Designing a nanobody against a Helicobacteraceae dihydroneopterin aldolase/epimerase

A lone arginine stands among the glutamates on one face of our target, a dihydroneopterin aldolase/epimerase domain-containing protein from Helicobacteraceae. The site is made of helices and neighbouring loops, and the binder is a 125-residue nanobody. All structures and outcomes here come from computation, not from experiment.

Target: MTLLIEHLKVEAIIGILPEEREKAQTILVDGSFSYVFAGNYLDYVAIKELITQHLISERFGLLEEALVSLHRELKESFEELTEVNLTLKKPDILRDCLVGASLSKHY

Starting nanobody: QVQLQESGGGLVQPGGSLRLSCAASGFTISSYSMGWFRQAPGKEREFVAASNGDGSRTNYADSVKGRFTISTDNAKNTVYLQMNSLNSGDTAVYYCAALSNPYRITPRPERYDYWGQGTQVTVSS

Co-folded model of the target and the binder:
């Protein structure tokens, strides 16, 4: 079973540039969350809120650091997860491209 | 303002049972993830059990699975740790902890925002 969360918008401090450390920016989150279905569905509200609150509270520098940390938090909180794919993008930081990072983990 | 107070510790014989309580004030436990940790003399604080905000998800350290149960009573704003089949390895100070994200369960003590003072559990023959 795979749960999809697409186009999640989170306003948070992220990035290493001086202006990024001072003002929250939009983070676009796309993810897929595969799990063994044994009669219990994975709660997409719980996953969405975990991601949102974690990004807001940690004030990550690198998108890659945020990805590594999110994967750990998700697996710790949802032991049934077998695969997690996450993509984080910063749509407002560059005028001429959309930059981001992605990490996939199998468990 | 946020306070956690453990109680129910004491001396117990091997194979015995004990129930720890953690009374919370200044917040509603259903809006937090709650955890139990323990620390034996000369050792680092180790994870025991955790529960998400609505109690629907729990996690246990391998050393206590099947013997310990975390539960909550929202009316009393209290989280419990039922400890059965105790052995000498369970002797420690037990701490209650709260994490302000009710959706997160984690065994890592550095992630928890608030801590109680601890209650001593001693298992001796």
């Amino acid at each position: 079973m795979t749960l999809l969360i697409e186009h999640l918008k989170v306003e948070a401090i992220i990035g290493i540039l001086p202006e990024e450390r001072e003002k929250a920016q939009t983070i676009l989150v796309d993810g897929s969350f595969s799990y063994v279905f044994a009669g219990n569905y994975l709660d997409y509200v719980a996953i969405k809120e975990l991601i949102t609150q974690h990004l807001i509270s940690e004030r990550f520098g690198l998108l890659e650091e945020a990805l590594v940390s999110l994967h750990r938090e998700l697996k710790e909180s949802f032991e049934e997860l077998t695969e997690v794919n996450l993509t984080l993008k910063k749509p407002d930081i560059l005028r001429d491209c959309l930059v981001g990072a992605s990490l996939s983990k199998h468990y | 303002q946020v306070q956690l107070q453990e109680s129910g510790g004491g001396l117990v014989q091997p194979g015995g049972s004990l129930r720890l309580s953690c009374a919370a004030s200044g917040f509603t436990i259903s809006s937090y993830s709650m955890g139990w940790f323990r620390q034996a003399p000369g050792k680092e604080r180790e994870f025991v059990a955790a529960s998400n905000g609505d109690g629907s998800r729990t996690n246990y350290a391998d050393s206590v699975k099947g013997r310990f149960t975390i539960s909550t009573d929202n009316a009393k704003n209290t989280v419990y740790l039922q400890m059965n089949s105790l052995n000498s390895g369970d002797t420690a100070v037990y701490y209650c902890a709260a994490l302000s994200n009710p959706y997160r369960i984690t065994p890592r003590p550095e992630r928890y925002d608030y801590w109680g003072q601890g209650t001593q559990v001693t298992v001796s023959s």

Numbering runs sequentially along each chain, without an antibody scheme. Each candidate makes one swap in the running best, initially the starting nanobody, which has no reliably modelled pose.

1. Is the R104G variant predicted to bind the target more strongly? Yes, it appears to. With arginine at this CDR3 position the nanobody finds no convincing placement; with glycine it settles, grazing the target's Leu50 and Ser77. Perhaps the long, charged side chain has no room there. R104G becomes the running best.

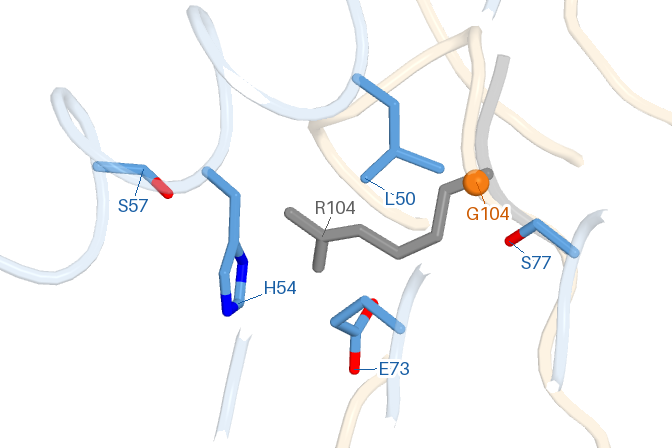
R104G near the target's Leu50, His54, Ser57, Glu73 and Ser77, with the old side chain gray, the new one orange and target residues blue. These views use one predicted model apiece and draw its polar contacts as dashes; the text follows the consensus of the predictions, so the two can differ.

2. Is N59G, in CDR2, expected to enhance affinity or reduce it? It is expected to reduce it sharply. Asn59 only brushes the target's Glu79, yet with glycine the pose becomes uncertain. So light a contact hardly explains the loss, though glycine may also loosen the backbone.

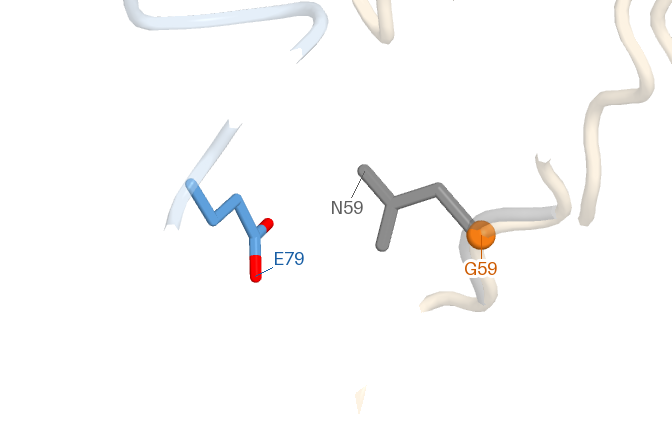
N59G laid onto the earlier design's pose, with the target's Glu79.

3. Does R57L improve predicted binding? No, it makes it much worse. Arg57 of CDR2 lies against the target's Phe78 and forms a salt bridge with Glu80. Leucine could cover an aromatic ring but cannot pair with a carboxylate, which may be why no dependable pose remains.

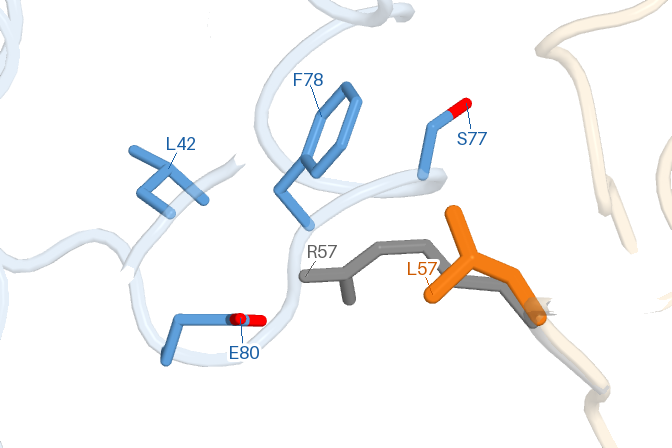
R57L laid onto the earlier design's pose, with the target's Leu42, Ser77, Phe78 and Glu80.

4. Should we expect the I105L variant to bind more strongly? No, it appears comparable. Ile105 of CDR3 makes a backbone hydrogen bond to the target's Ser77, and leucine preserves it while adding some packing there. A bond through the backbone plausibly tolerates either isomer. The running best keeps isoleucine.

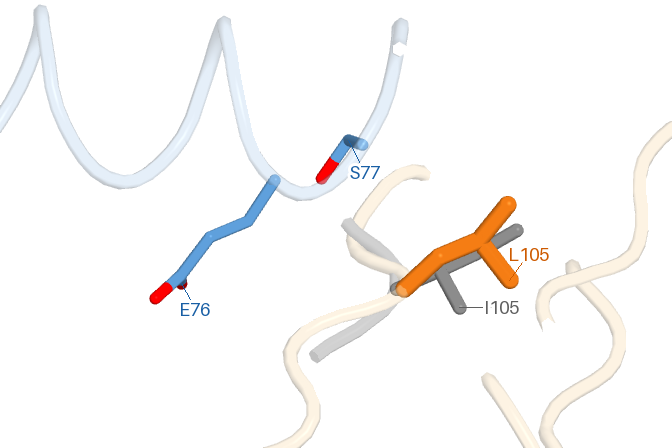
I105L beside the target's Glu76 and Ser77.

5. Is N59K expected to raise affinity or lower it? It is expected to raise it greatly. Where asparagine just reaches the target's Glu79, lysine rests against it, forms a salt bridge with it and hydrogen-bonds to the backbone of Glu76. Length and positive charge, both absent in glycine, seem to suit this acidic edge. N59K joins R104G in the running best.

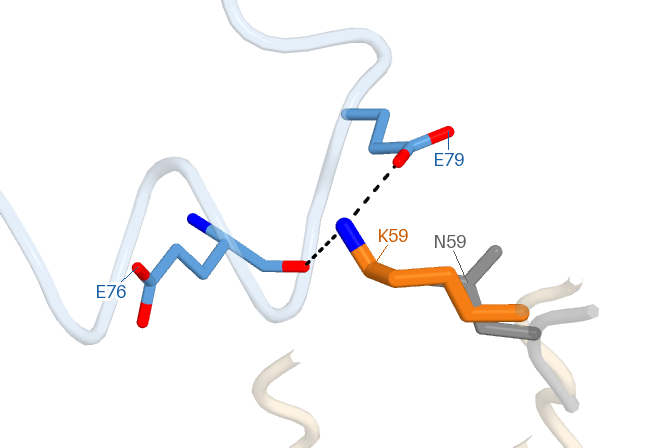
N59K with the target's Glu76 and Glu79.

6. Does Y103P help binding in the model? No, it does severe harm. Tyr103 of CDR3 spreads across a target helix, over Ala46, Glu49, Leu50 and Gln53, whereas the proline variant cannot be placed reliably. Proline removes the broad ring and constrains the backbone, and either could be responsible.

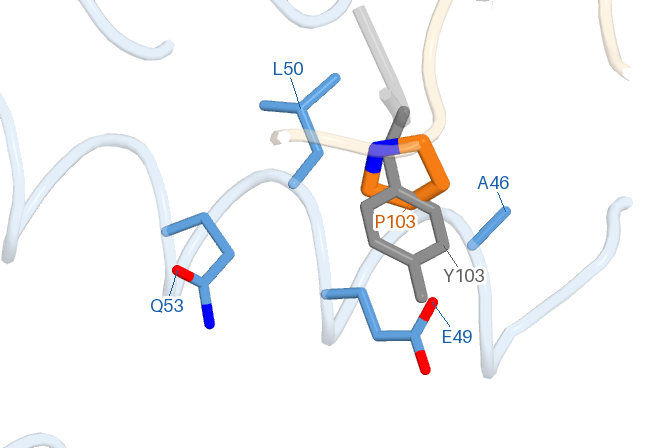
Y103P with the target's Ala46, Glu49, Leu50 and Gln53.

7. Is the N52S variant predicted to hold the target more tightly? No, it appears to bind more weakly. Neither side chain at this CDR2 position keeps a lasting contact with the target. The binder's Arg57 even gains a hydrogen bond to the backbone of the target's Ser77, so the contacts leave the decline unexplained.

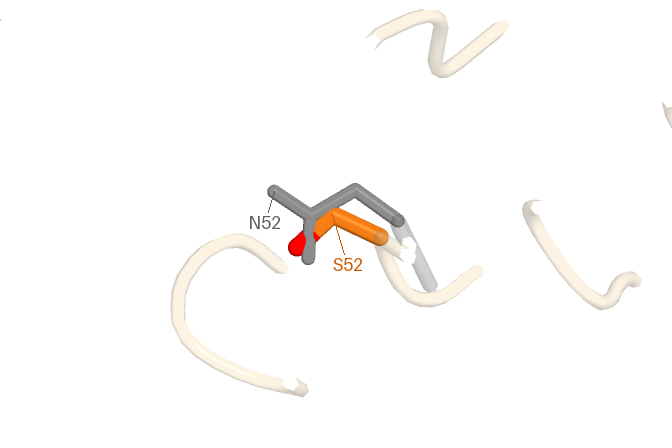
N52S, with no target residue close enough to be drawn.

8. Would R108H be expected to enhance affinity or reduce it? The prediction is a steep reduction. Arg108 of CDR3 forms salt bridges with the target's Glu73 and Glu76 and lies along Glu76 and Arg72, despite the latter's like charge. Histidine, shorter and mostly neutral, probably cannot replace that pairing, and the pose is no longer trustworthy.

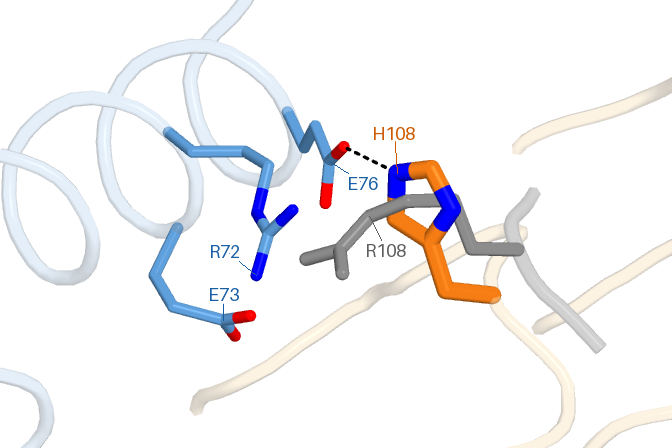
R108H with the target's Arg72, Glu73 and Glu76.

9. Does R111K improve predicted binding? No, it makes it far worse. Arg111 of CDR3 forms a salt bridge with the target's Glu73, while lysine pairs with Glu58 instead. The charge is unchanged, so arginine's reach and flat guanidinium group probably matter for engaging Glu73.

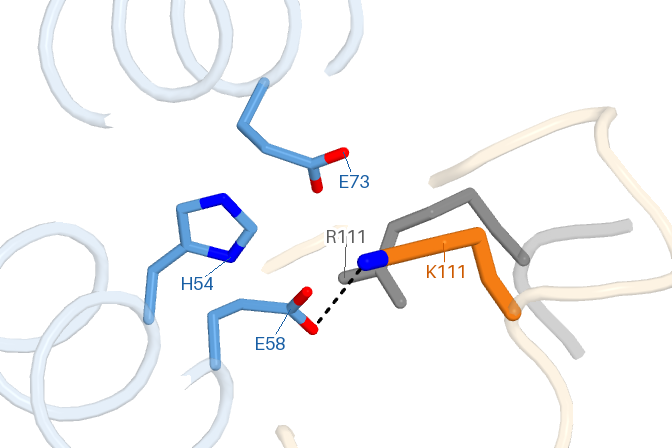
R111K with the target's His54, Glu58 and Glu73.

10. Is the P102F variant predicted to bind more strongly? No, it appears weaker. Pro102 of CDR3 skims the target's Gln53, and phenylalanine makes a backbone hydrogen bond to it. The binder's Asn101 gains packing on Leu50 and Gln53, as does Arg111 on Glu73, but Tyr103 loses its hold on Gln53. Proline may shape the loop so that the tyrosine sits well.

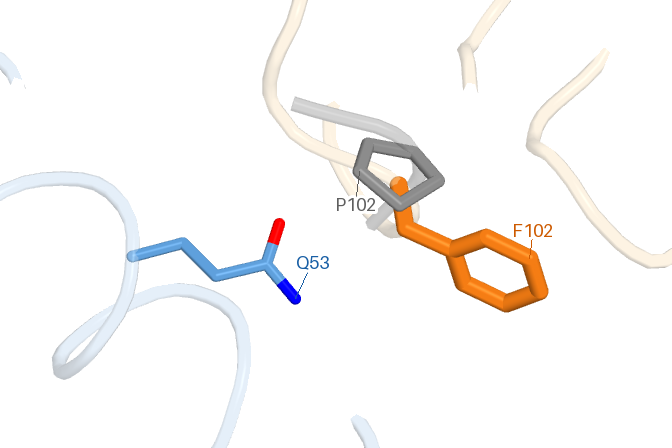
P102F beside the target's Gln53.

11. Is N101Y expected to strengthen affinity or weaken it? It is expected to weaken it greatly. Asn101 of CDR3 lightly touches the target's Leu50, Gln53 and His54; tyrosine presses against Leu50 and Gln53 and hydrogen-bonds to Glu73. These added contacts do not explain the loss, although the bulky ring might crowd the loop.

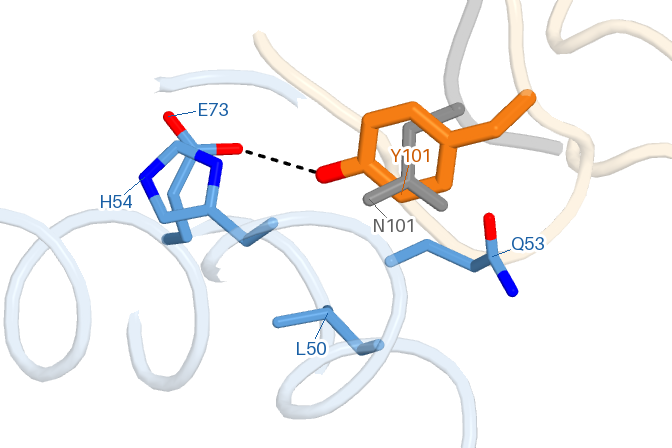
N101Y with the target's Leu50, Gln53, His54 and Glu73.

12. Does R108F make for better modelled binding? No, it makes it much worse. Arginine's salt bridges to the target's Glu73 and Glu76 are gone, and no credible pose emerges. Phenylalanine avoids any repulsion from the target's Arg72, but a nonpolar ring seems a poor partner for the acids.

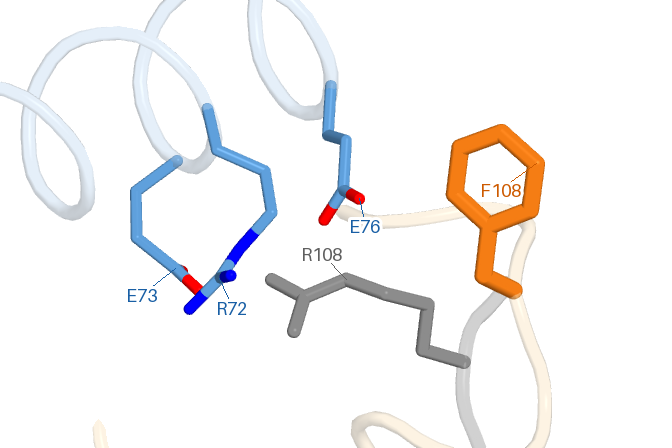
R108F with the target's Arg72, Glu73 and Glu76.

13. Is the Y103L variant predicted to bind more tightly? No, it appears to bind far more weakly. Leucine retains the packing against the target's Glu49 and Leu50 but gives up tyrosine's contact with Ala46 and Gln53. Taken with proline, this suggests that the helix needs a broad side chain to cover it.

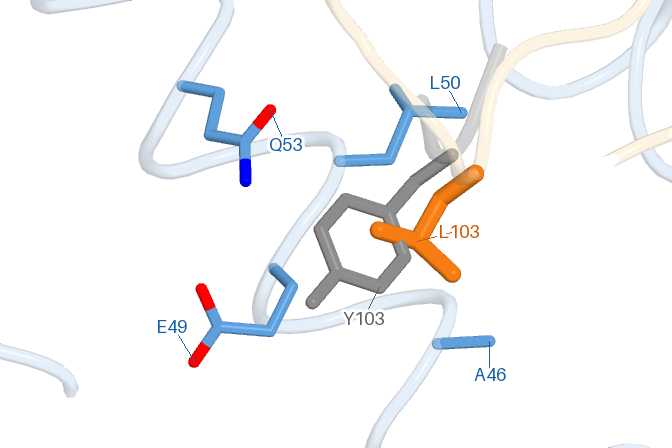
Y103L with the target's Ala46, Glu49, Leu50 and Gln53.

14. Is P107K expected to enhance affinity or reduce it? It is expected to do neither. Pro107 of CDR3 leans on the target's Glu76, while lysine finds no stable partner, even with that acid nearby. New packing of the binder's Ile105 on Ser77 and Arg111 on Glu73 may offset the loss. The running best keeps proline.

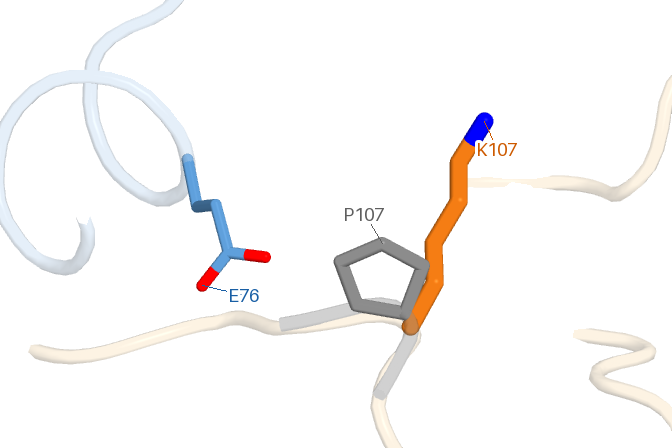
P107K beside the target's Glu76.

15. Does R108Y improve predicted binding? No, it makes it far worse. Once more, arginine's pairing with the target's Glu73 and Glu76 gives way to an uncertain pose. Tyrosine's hydroxyl can donate a hydrogen bond, but like histidine and phenylalanine it lacks a dependable positive charge, the likely requirement here.

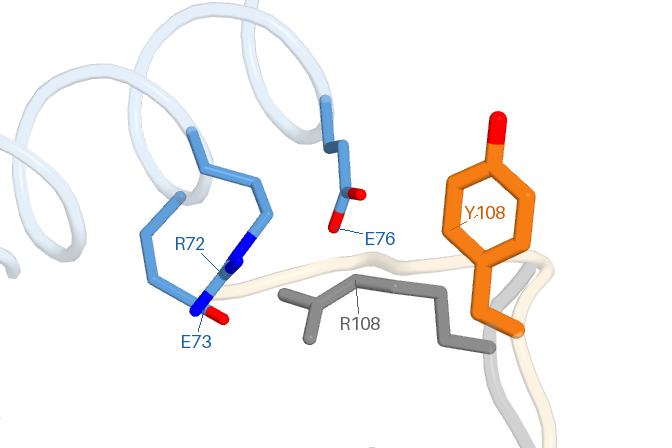
R108Y with the target's Arg72, Glu73 and Glu76.

16. Is the G104V variant predicted to bind more strongly? Yes, it appears to. Glycine only grazes the target's Leu50 and Ser77, whereas valine nestles against Leu50 and Glu73. The binder's Arg111 also gains packing on Glu73, while Pro107 loses it on Glu76. Valine plausibly fills a space that glycine leaves empty and arginine overfills, and the swap is kept.

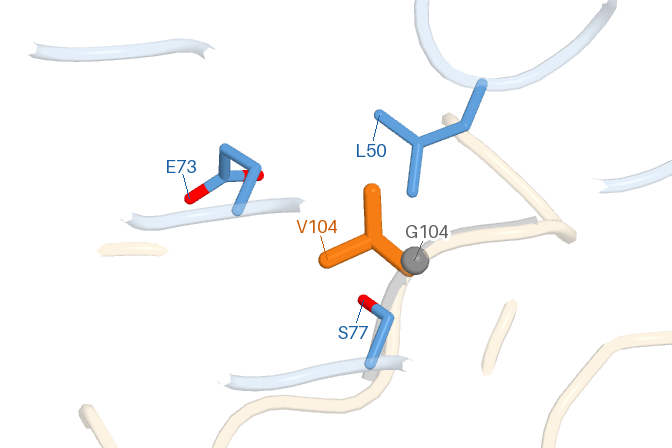
G104V with the target's Leu50, Glu73 and Ser77.

The best design overall carries N59K and R104V, the latter reached by way of glycine. It has a confidently modelled interface and is predicted to bind far better than the starting nanobody.

Final nanobody: QVQLQESGGGLVQPGGSLRLSCAASGFTISSYSMGWFRQAPGKEREFVAASNGDGSRTKYADSVKGRFTISTDNAKNTVYLQMNSLNSGDTAVYYCAALSNPYVITPRPERYDYWGQGTQVTVSS

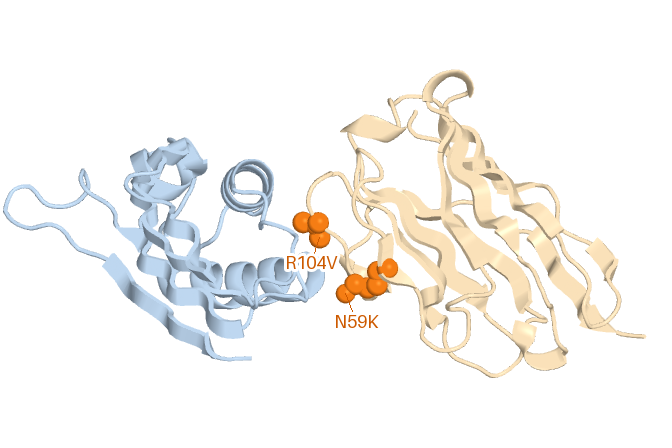
The whole final complex, with the target pale blue, the binder pale orange and side chains that differ from the start as orange spheres.

So what does this target want from a binder? The predictions favor long, positive side chains facing its glutamates. In CDR2, Arg57 pairs with the target's Glu80 while covering Phe78, and Lys59 pairs with Glu79. In CDR3, Arg108 engages Glu73 and Glu76, and Arg111 engages Glu73 and hydrogen-bonds to His54.

Around the target's Leu50, the predictions favor a close fit: a broad aromatic at binder position 103, a compact hydrophobic residue at 104 and a small polar one at 101, where asparagine hydrogen-bonds to the Leu50 backbone in the final model. The binder's Thr106 adds a hydrogen bond to Glu76, and position 105, bonding to Ser77 through its backbone, accepts isoleucine or leucine.

The predictions argue against rings at binder position 108, leucine at 57, glycine at 59, lysine at 111, a smaller side chain at 103 and bulk at 101 or 104. They also favor keeping the binder's Asn52 and Pro102, though these touch the target little or not at all. Even on so acidic a surface, added positive charge is predicted to help where it reaches a partner, as at 59, and to bring nothing where it finds none, as at 107.